Antibody Fv variants against a Cenarchaeum helix-turn-helix regulator

The binder covers a patch of strand and loop on a helix-turn-helix transcriptional regulator from unclassified Cenarchaeum. The strands present aliphatic side chains beside an arginine and an aspartate, and the adjoining loop runs from a valine into a cluster of basic residues.

Target sequence: MSRSISLLQLLKYDTTQKILVALADAESRALLLATIKDEKSAAELSEELHIPLSSVYKKLSTLVDLALMEVTRIDVEPRGRKKFKLYKSRIAKAEIRIEGSKPETILELAPN

Starting Fv: VH: QITLKESGPTLVKPTQTLTLTCTVSGFSVTSYGVHWIRQPPGKALEWLGLISFRGNKAYNAAFMSRLTITKDNSKNQVVLTMNNMDPVDTATYYCARGDPISGYFPYWGQGTLVTVSS VL: DIQMTQSPSSLSASVGDRVTITCKASQDIDDDLAWYQQKPGKAPKLLIYDATKRFTGVPDRFSGSGYGTDFTFTISSLQPEDIATYFCQQNDIFPYTFGQGTKLEIK

Here is the predicted structure of the unmutated complex.
């Protein structure tokens, strides 16, 4: 699913606060950084980043709900009956400005 | 425009091996998975299995012992092989491209009827 | 395997009627359900995905609802070209499974 969210839409829906909370989490930032260039499974991310798999699933779910990360496609385990999702960061950069009357979050899209 | 087309024999004798080829255009089999689905006359569709964009495979357990799905990326073709055919395997066989995230099928081949009889 | 129980197996209705078809999954499949139309001699045509979403180019008279195990497909005002068999499909877990279909006829 390809969803573009403009900065104005993020501010309009009060998602700036939720995005700030998510980006304050070091493990969530690591998940985003690890998937800017390449899609990866939750298992790959858990192994590479040394984050428990259950935590990876919870954080990925939150990041997808905020449209900071996306599921790009599914794959299947070799010889398996199970399918798994591949994730990629939708953003390459986030900038938080606190000036004037309210904070702003500026997001730069990750390359295809 | 996305197309899929099934080709192969339309008549097979019991115990023989069926080989069907799905030739696709408008997308690459390295970018999307291709599924095989069959429909016996007057009956519900049966999902047989898939080969993913990376070449990973999943099979319906009911057919797993005699079913193989392979692909040739350079020819943009996916091949179904089903051993030990029986008259109950008489069906229209479809190949389909699934949505990359979910398992619904927006694109189907026209199907090919395979009759298994003596 | 998840069994998809579809009802009714056939129905007749007049042009302009509201038609409702149901599909029940043997276990919770969230919204991982699609609806298809199939005319004789043709491949299935996707109408609804994710239980409620119309696929591109599908007329507004076709709609879907439900979540979990109980799903409904509705044609709000039946048209002559809607003569077909309709069936649901779950895509939550392998093997993907299909309902046996509802044959729709016009009186």
């Amino acid at each position: 699913m390809s969803r573009s969210i403009s900065l104005l839409q993020l501010l309009k829906y009060d998602t700036t606060q939720k995005i700030l909370v998510a980006l304050a989490d070091a493990e969530s930032r690591a998940l985003l950084l690890a998937t800017i260039k390449d899609e990866k499974s939750a298992a790959e991310l858990s192994e590479e980043l040394h984050i428990p798999l259950s935590s990876v699933y919870k954080k990925l779910s939150t990041l997808v709900d905020l449209a900071l990360m996306e599921v790009t496609r599914i794959d299947v385990e070799p010889r398996g009956r199970k399918k798994f999702k591949l994730y990629k960061s939708r953003i390459a950069k986030a900038e938080i400005r606190i000036e004037g009357s309210k904070p702003e979050t500026i997001l730069e899209l990750a390359p295809n | 425009q996305i197309t899929l087309k099934e080709s192969g024999p339309t008549l097979v004798k019991p115990t023989q091996t069926l080989t069907l080829t799905c030739t696709v255009s408008g997308f690459s089999v390295t970018s999307y998975g291709v599924h095989w689905i069959r429909q016996p006359p007057g009956k519900a569709l049966e999902w047989l299995g898939l080969i993913s964009f990376r070449g990973n495979k999943a099979y319906n357990a009911a057919f797993m012992s005699r079913l193989t799905i392979t692909k040739d990326n350079s020819k943009n073709q996916v091949v179904l092989t089903m051993n030990n055919m029986d008259p109950v395997d008489t069906a229209t066989y479809y190949c389909a491209r699934g949505d990359p995230i979910s398992g619904y099928f927006p694109y189907w081949g026209q199907g090919t009827l395979v009759t298994v009889s003596s | 395997d998840i069994q998809m129980t579809q009802s009714p197996s056939s129905l007749s209705a007049s042009v302009g009627d509201r038609v409702t078809i149901t599909c029940k999954a043997s276990q919770d499949i969230d919204d991982d359900l699609a609806w298809y139309q199939q005319k004789p001699g043709k491949a299935p045509k996707l109408l609804i995905y994710d239980a409620t979403k119309r696929f591109t180019g599908v007329p507004d008279r076709f709609s879907g609802s439900g979540y979990g195990t109980d799903f409904t497909f509705t044609i709000s005002s039946l048209q002559p070209e809607d003569i077909a068999t309709y069936f649901c499909q779950q895509n939550d877990i392998f093997p993907y499974t299909f309902g046996q279909g509802t044959k729709l006829e016009i009186k």

All structures and effects on binding described here are computed predictions, not laboratory measurements. Numbering is sequential along each chain; binder residues carry VH or VL, and unprefixed residues belong to the target.

At the start, CDR-H2 surrounds Asp75: VH Ser52 and VH Asn56 hydrogen-bond to it, VH Arg54 forms a salt bridge with it, and VH Phe53 lies across Arg73, Asp75 and Leu86. VH Pro100 pairs its backbone with that of Ile74, while VL Phe94 rests against Val76, Arg81 and Lys83. Each design is built from, and compared with, the best so far, called the incumbent.

Design 1. Under VH Ser52His/Phe53Tyr, predicted affinity drops sharply. The Fv can no longer be placed reliably, so what replaces the serine's hydrogen bond and the phenylalanine's packing is unknown. Both side chains grow beside Asp75, which suggests crowding.

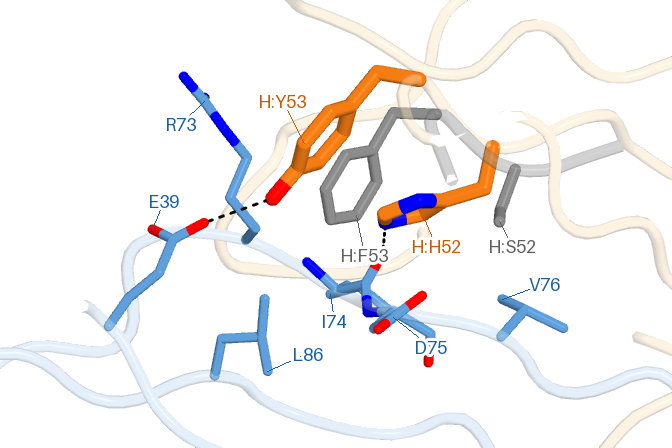
VH Ser52His/Phe53Tyr is shown near Arg73, Asp75 and Leu86, with old side chains gray, new ones orange and target residues blue. Throughout, dashed lines are the polar contacts of just the one model drawn; the text counts only contacts that most of the models share.

Design 2. In the VH Ser52Arg/Asn56Ile variant, modelled recognition is far poorer than in the incumbent, and no dependable binding geometry emerges. Both original residues hydrogen-bond to Asp75. Isoleucine's side chain cannot do that, and arginine, despite its complementary charge, may be too long for the serine's place.

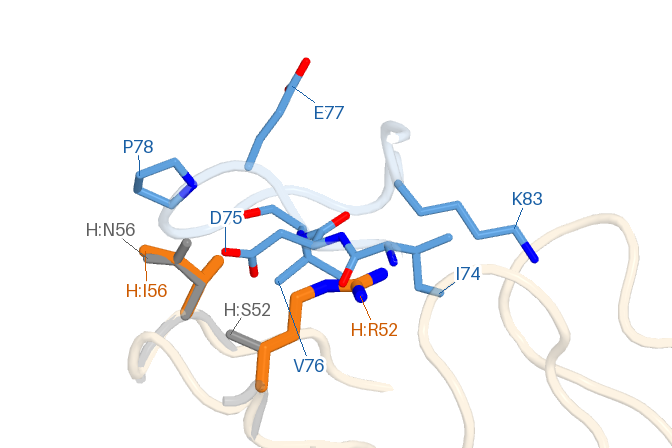
VH Ser52Arg/Asn56Ile is overlaid on the incumbent's pose, near Asp75 and Val76.

Design 3. VH Ala58Asn improves predicted affinity for the target. Alanine offers only a contact with Val76; asparagine keeps it and adds hydrogen bonds to the backbone of Glu77 and Gly80, probably anchoring the loop through its amide. VH Asn56 loses its bond to the Val76 backbone, but VL Asp92 gains a salt bridge to Lys82 and VL Ile93 meets Arg81. The substitution is carried forward.

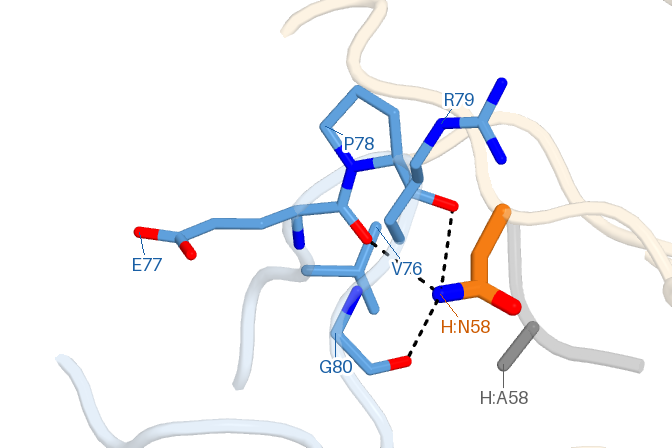
VH Ala58Asn is shown beside Val76, Glu77 and Gly80.

Design 4. For VH Asn58Pro/Ser102Thr, the interface is predicted to bind much worse. Proline still touches Val76 but cannot donate hydrogen bonds, and the links to Glu77 and Gly80 disappear, as does the salt bridge to Lys82. VH residue 102 merely shifts from grazing Lys83 to grazing Ile74, so proline is the likelier cause, though it is not tested alone.

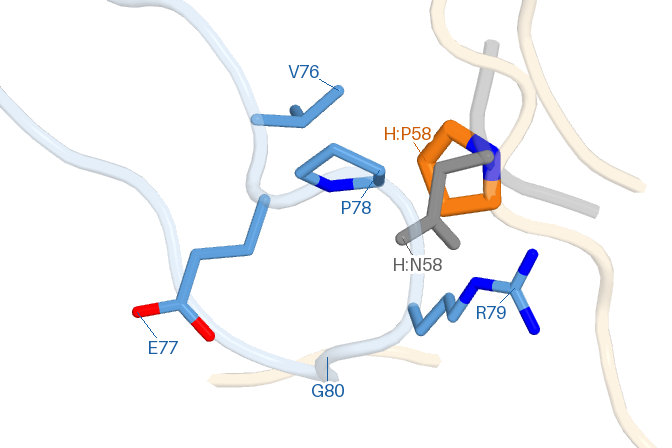
VH Asn58Pro is shown with the target loop from Val76 to Gly80.

Design 5. Under VH Thr30Ser/Ile101Val, computed affinity hardly moves. VH residue 30 gives up a marginal contact with Arg73, and the valine settles against Val71, where isoleucine brushes several residues. These conservative changes seem tolerated, but the incumbent stays.

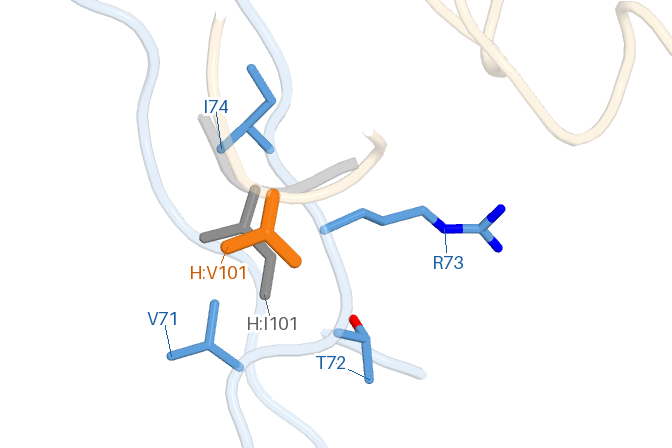
VH Ile101Val is shown with the target strand from Val71 to Ile74.

Design 6. In the VH Asn58Met/Tyr59Asn variant, predicted recognition is poorer. Methionine lies against Val76 and Arg81 but makes none of the asparagine's hydrogen bonds, while VH residue 59 loses a faint contact with Pro78. CDR-L3 also gives up contacts with Arg81 and Lys82. Nonpolar packing appears a poor exchange for bonding to this loop's backbone, although either substitution may contribute.

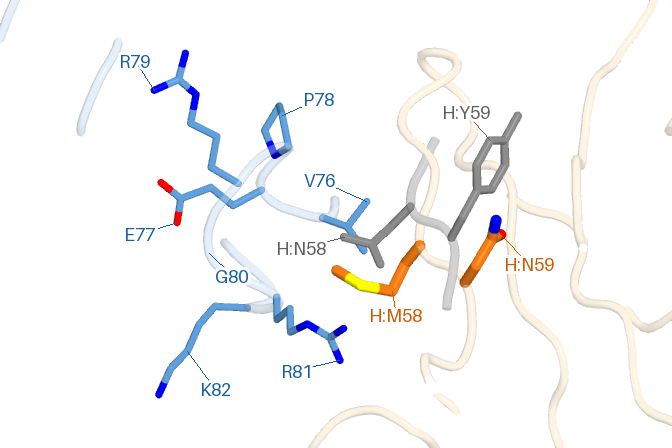
VH Asn58Met/Tyr59Asn is shown near Val76, Pro78 and Arg81.

Design 7. VH Ser31Asp/Gly103Asp improves modelled affinity. VH residue 31 trades a backbone hydrogen bond to Arg73 for a glancing contact, and VH Asp103 skims Ile74 and Lys83, where glycine skims only the lysine. The contacts do not explain the gain, though acidic groups near basic residues may help electrostatically. Both substitutions join the incumbent.

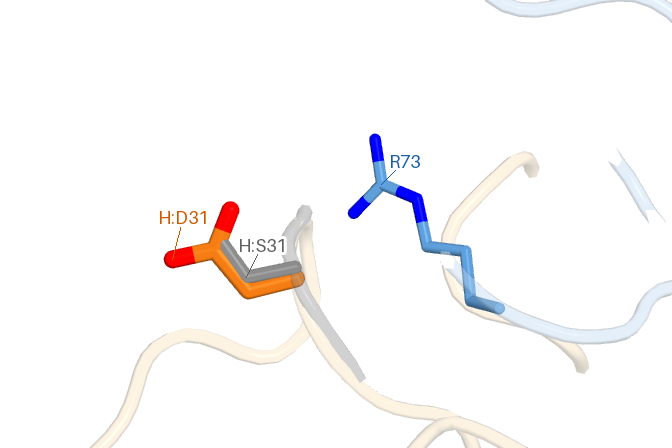
VH Ser31Asp is shown beside Arg73.

Design 8. With VH Phe53Met, the interface is expected to bind far worse. The ring spans Arg73, Asp75 and Leu86, whereas methionine holds only Arg73. VH Arg54 picks up packing against Asp75 and Leu86 without making up the loss. This single substitution suggests that the strand surface needs a broad, flat side chain more than a flexible hydrophobic one.

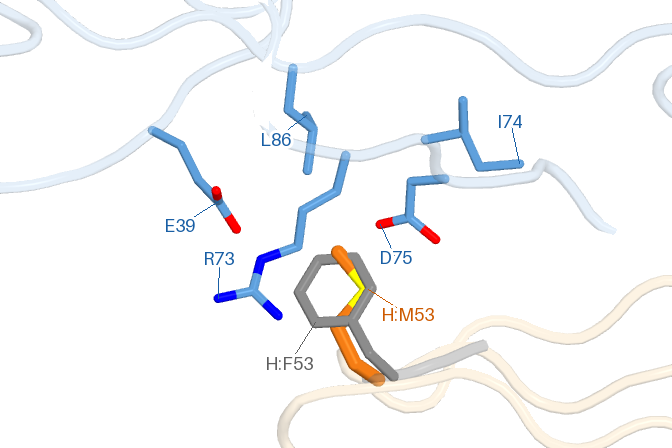
VH Phe53Met is shown with Arg73, Asp75 and Leu86.

Design 9. Under VH Asn58Ala/VL Asn91Arg, predicted affinity falls steeply. Alanine touches Val76 and Gly80 but forfeits the hydrogen bonds to the loop. The arginine keeps its predecessor's backbone bond to Lys83 while bringing positive charge close to that lysine. The Lys82 salt bridge and the backbone bond from VL Phe94 to Arg81 also go. Lost anchoring and repulsion could both be at work.

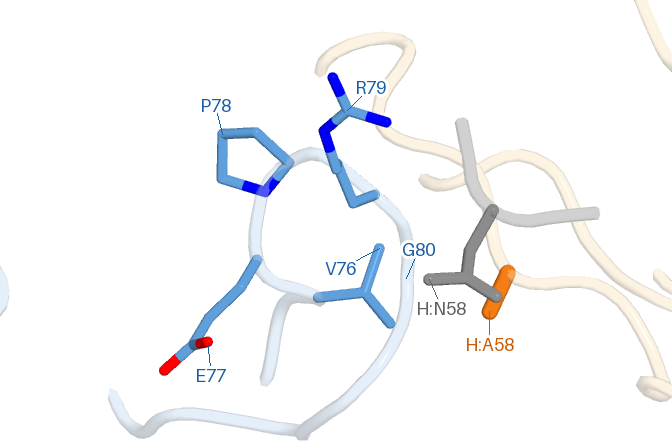
VH Asn58Ala is shown near Val76, Glu77 and Gly80.

Design 10. In the VH Asp31Ser/Ile101Val variant, computed recognition roughly equals that of the incumbent, which is retained. Serine recovers the backbone bond to Arg73, and valine contacts Val71 as isoleucine does. The aspartate at VH 31 thus looks dispensable, which hints that VH Asp103 matters more in design 7.

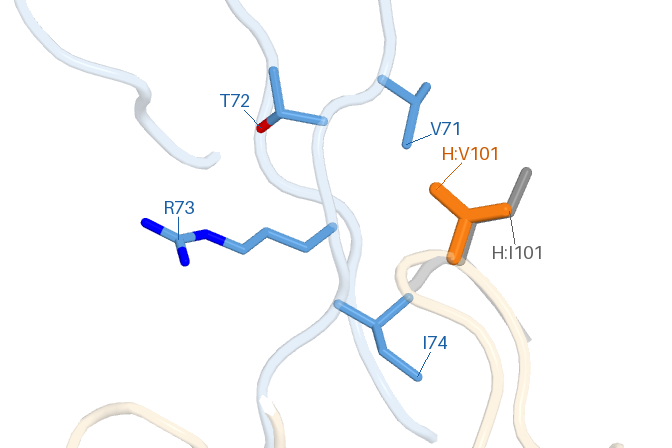
VH Ile101Val is shown near Val71 and Ile74.

Design 11. VH Phe53Glu/Pro100His greatly weakens predicted affinity. Glutamate forms a salt bridge with Arg73 but abandons Asp75 and Leu86. Histidine preserves the backbone bond to Ile74 and adds contact with Arg73, while VH Ile101 leaves Val71. A charge pair apparently cannot replace the ring's coverage, though the histidine may share the cost.

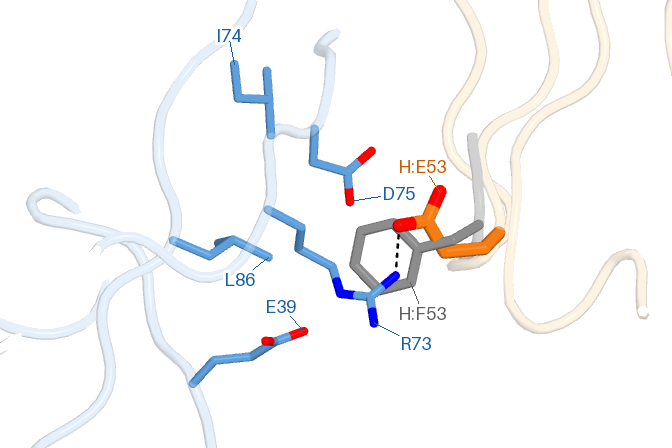
VH Phe53Glu is shown with Arg73, Asp75 and Leu86.

Design 12. For VH Leu50Val/Ser52Asp, modelled binding is far worse. The original residues contact Val76 and Asp75 respectively, but the variant's placement is too uncertain to read. A carboxylate replacing a hydrogen-bond donor next to Asp75 would plausibly repel it.

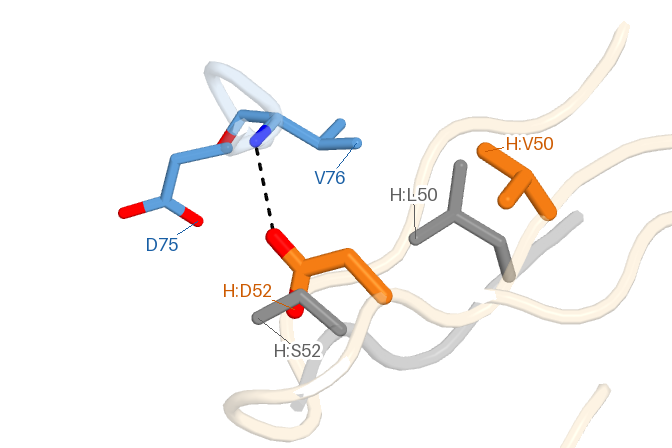
VH Leu50Val/Ser52Asp is shown beside Asp75 and Val76.

Design 13. Under VH Phe53Leu/VL Phe94Gln, expected affinity declines severely, and no trustworthy arrangement of the complex remains. One lost ring covers the strands around Asp75; the other lies against Val76 and Arg81 through Lys83. Reduced packing is a reasonable explanation, but the two effects cannot be separated.

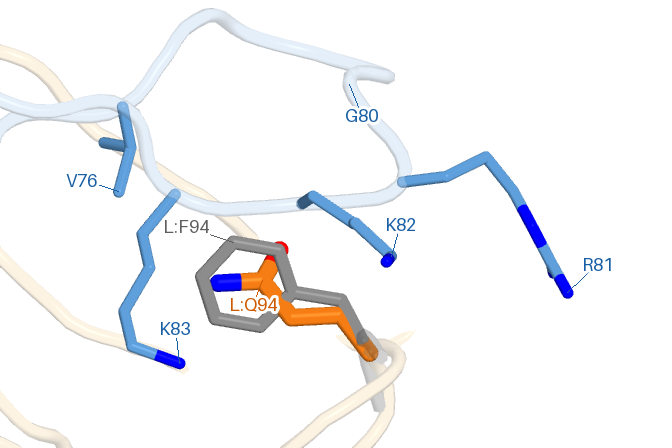
VL Phe94Gln is overlaid on the incumbent's pose, near Val76, Arg81 and Lys83.

Design 14. In the VH Asn56Arg/VL Phe94Trp variant, predicted recognition is much poorer, with no reliable docking. The asparagine normally bonds to Asp75, and the phenylalanine fits against the basic loop. Both replacements are larger and may not fit, so keeping an aromatic at VL 94 is not enough in this pairing.

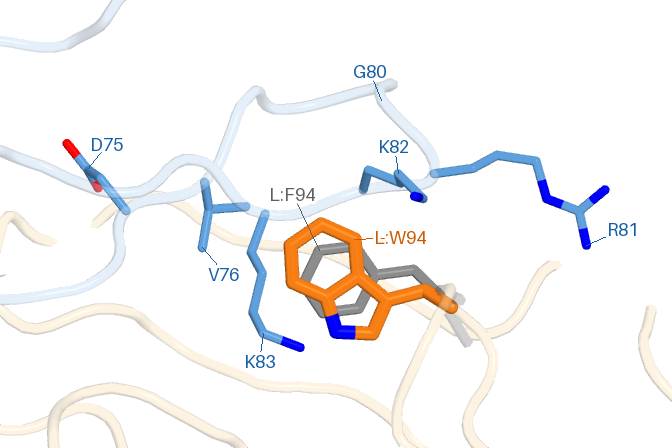
VL Phe94Trp is shown with Val76, Arg81, Lys82 and Lys83.

Design 15. VH Ile101Val/Phe105Asp improves computed affinity. Valine keeps the Val71 contact, and neither residue at VH 105 touches the target consistently, yet VH Asp103 now sits firmly against Ile74 and Lys83. Since the valine accompanies no gain in designs 5 and 10, VH Asp105 may be adjusting CDR-H3 indirectly, although no variant isolates it. Both substitutions are carried forward.

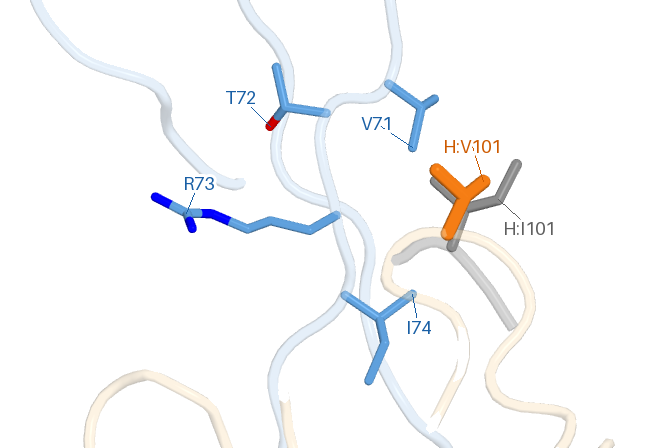
VH Ile101Val is shown beside Val71, Thr72, Arg73 and Ile74.

Design 16. For VH Pro100Ile, the interface is predicted to bind worse. Both residues contact Arg73 and pair with the Ile74 backbone. Elsewhere, VH Thr30 gains a backbone bond to Arg73 and VL Ile93 loses Arg81. These contacts give no clear explanation; proline's rigidity may help hold CDR-H3 in shape.

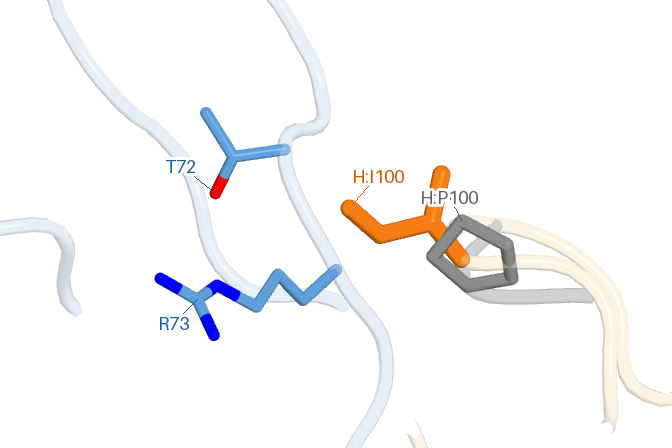
VH Pro100Ile is shown near Thr72 and Arg73.

Design 17. Under VH Ser52Tyr, modelled affinity moves far downward. Tyrosine touches Ile74, Asp75 and Val76 but loses the serine's hydrogen bond to Asp75. VH Leu50 also parts from Val76, and VH Asn58 from the Glu77 backbone, as though the ring wedges its neighbours away from the target.

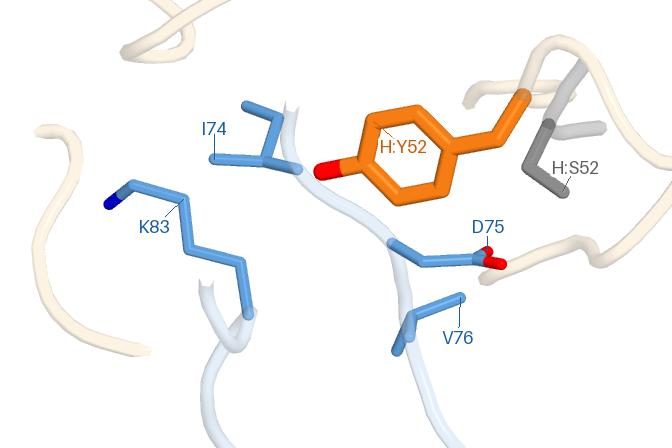
VH Ser52Tyr is shown with Ile74, Asp75 and Val76.

Design 18. In the VH Leu50Val variant, predicted recognition is about equal to the incumbent's, and the substitution is not kept. Valine still reaches Val76, although VL Ile93 loses contact with Arg81. This tolerance points to VH Ser52Asp as the probable source of the loss in design 12.

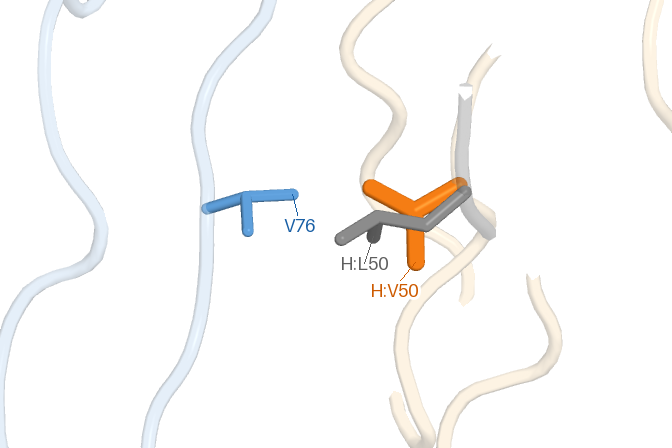
VH Leu50Val is shown beside Val76.

The best overall is design 15: VH: QITLKESGPTLVKPTQTLTLTCTVSGFSVTDYGVHWIRQPPGKALEWLGLISFRGNKNYNAAFMSRLTITKDNSKNQVVLTMNNMDPVDTATYYCARGDPVSDYDPYWGQGTLVTVSS VL: DIQMTQSPSSLSASVGDRVTITCKASQDIDDDLAWYQQKPGKAPKLLIYDATKRFTGVPDRFSGSGYGTDFTFTISSLQPEDIATYFCQQNDIFPYTFGQGTKLEIK

It carries VH Ser31Asp/Ala58Asn/Ile101Val/Gly103Asp/Phe105Asp and is predicted to bind far better than the starting Fv, with moderate confidence in the modelled interface.

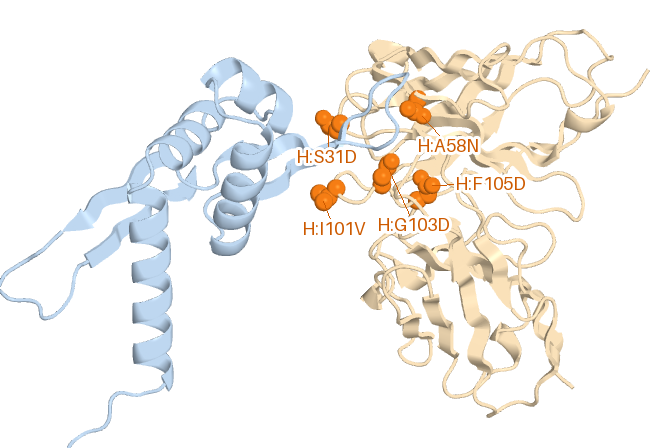
The final complex is shown with the target pale blue, the binder pale orange and side chains that differ from the start as orange spheres.

The predictions favor a binder that meets Asp75 with compact hydrogen-bond donors and grips the backbone of the following loop. The clearest preferences are a small serine at VH 52, a flat phenylalanine at VH 53 spanning Arg73, Asp75 and Leu86, and an asparagine at VH 58 bonding to Glu77 and Gly80. Proline is preferred over isoleucine at VH 100. VH Asn56 and VL Phe94 also look worth keeping, and aspartates at VH 103 and VH 105 accompany predicted gains, though all of that evidence comes from paired substitutions.

Smaller aliphatic residues appear tolerated at VH 50 and VH 101. The predictions disfavor bulk at VH 52, loss of the ring at VH 53 and loss of the amide at VH 58, and probably also negative charge beside Asp75 or positive charge beside Lys83.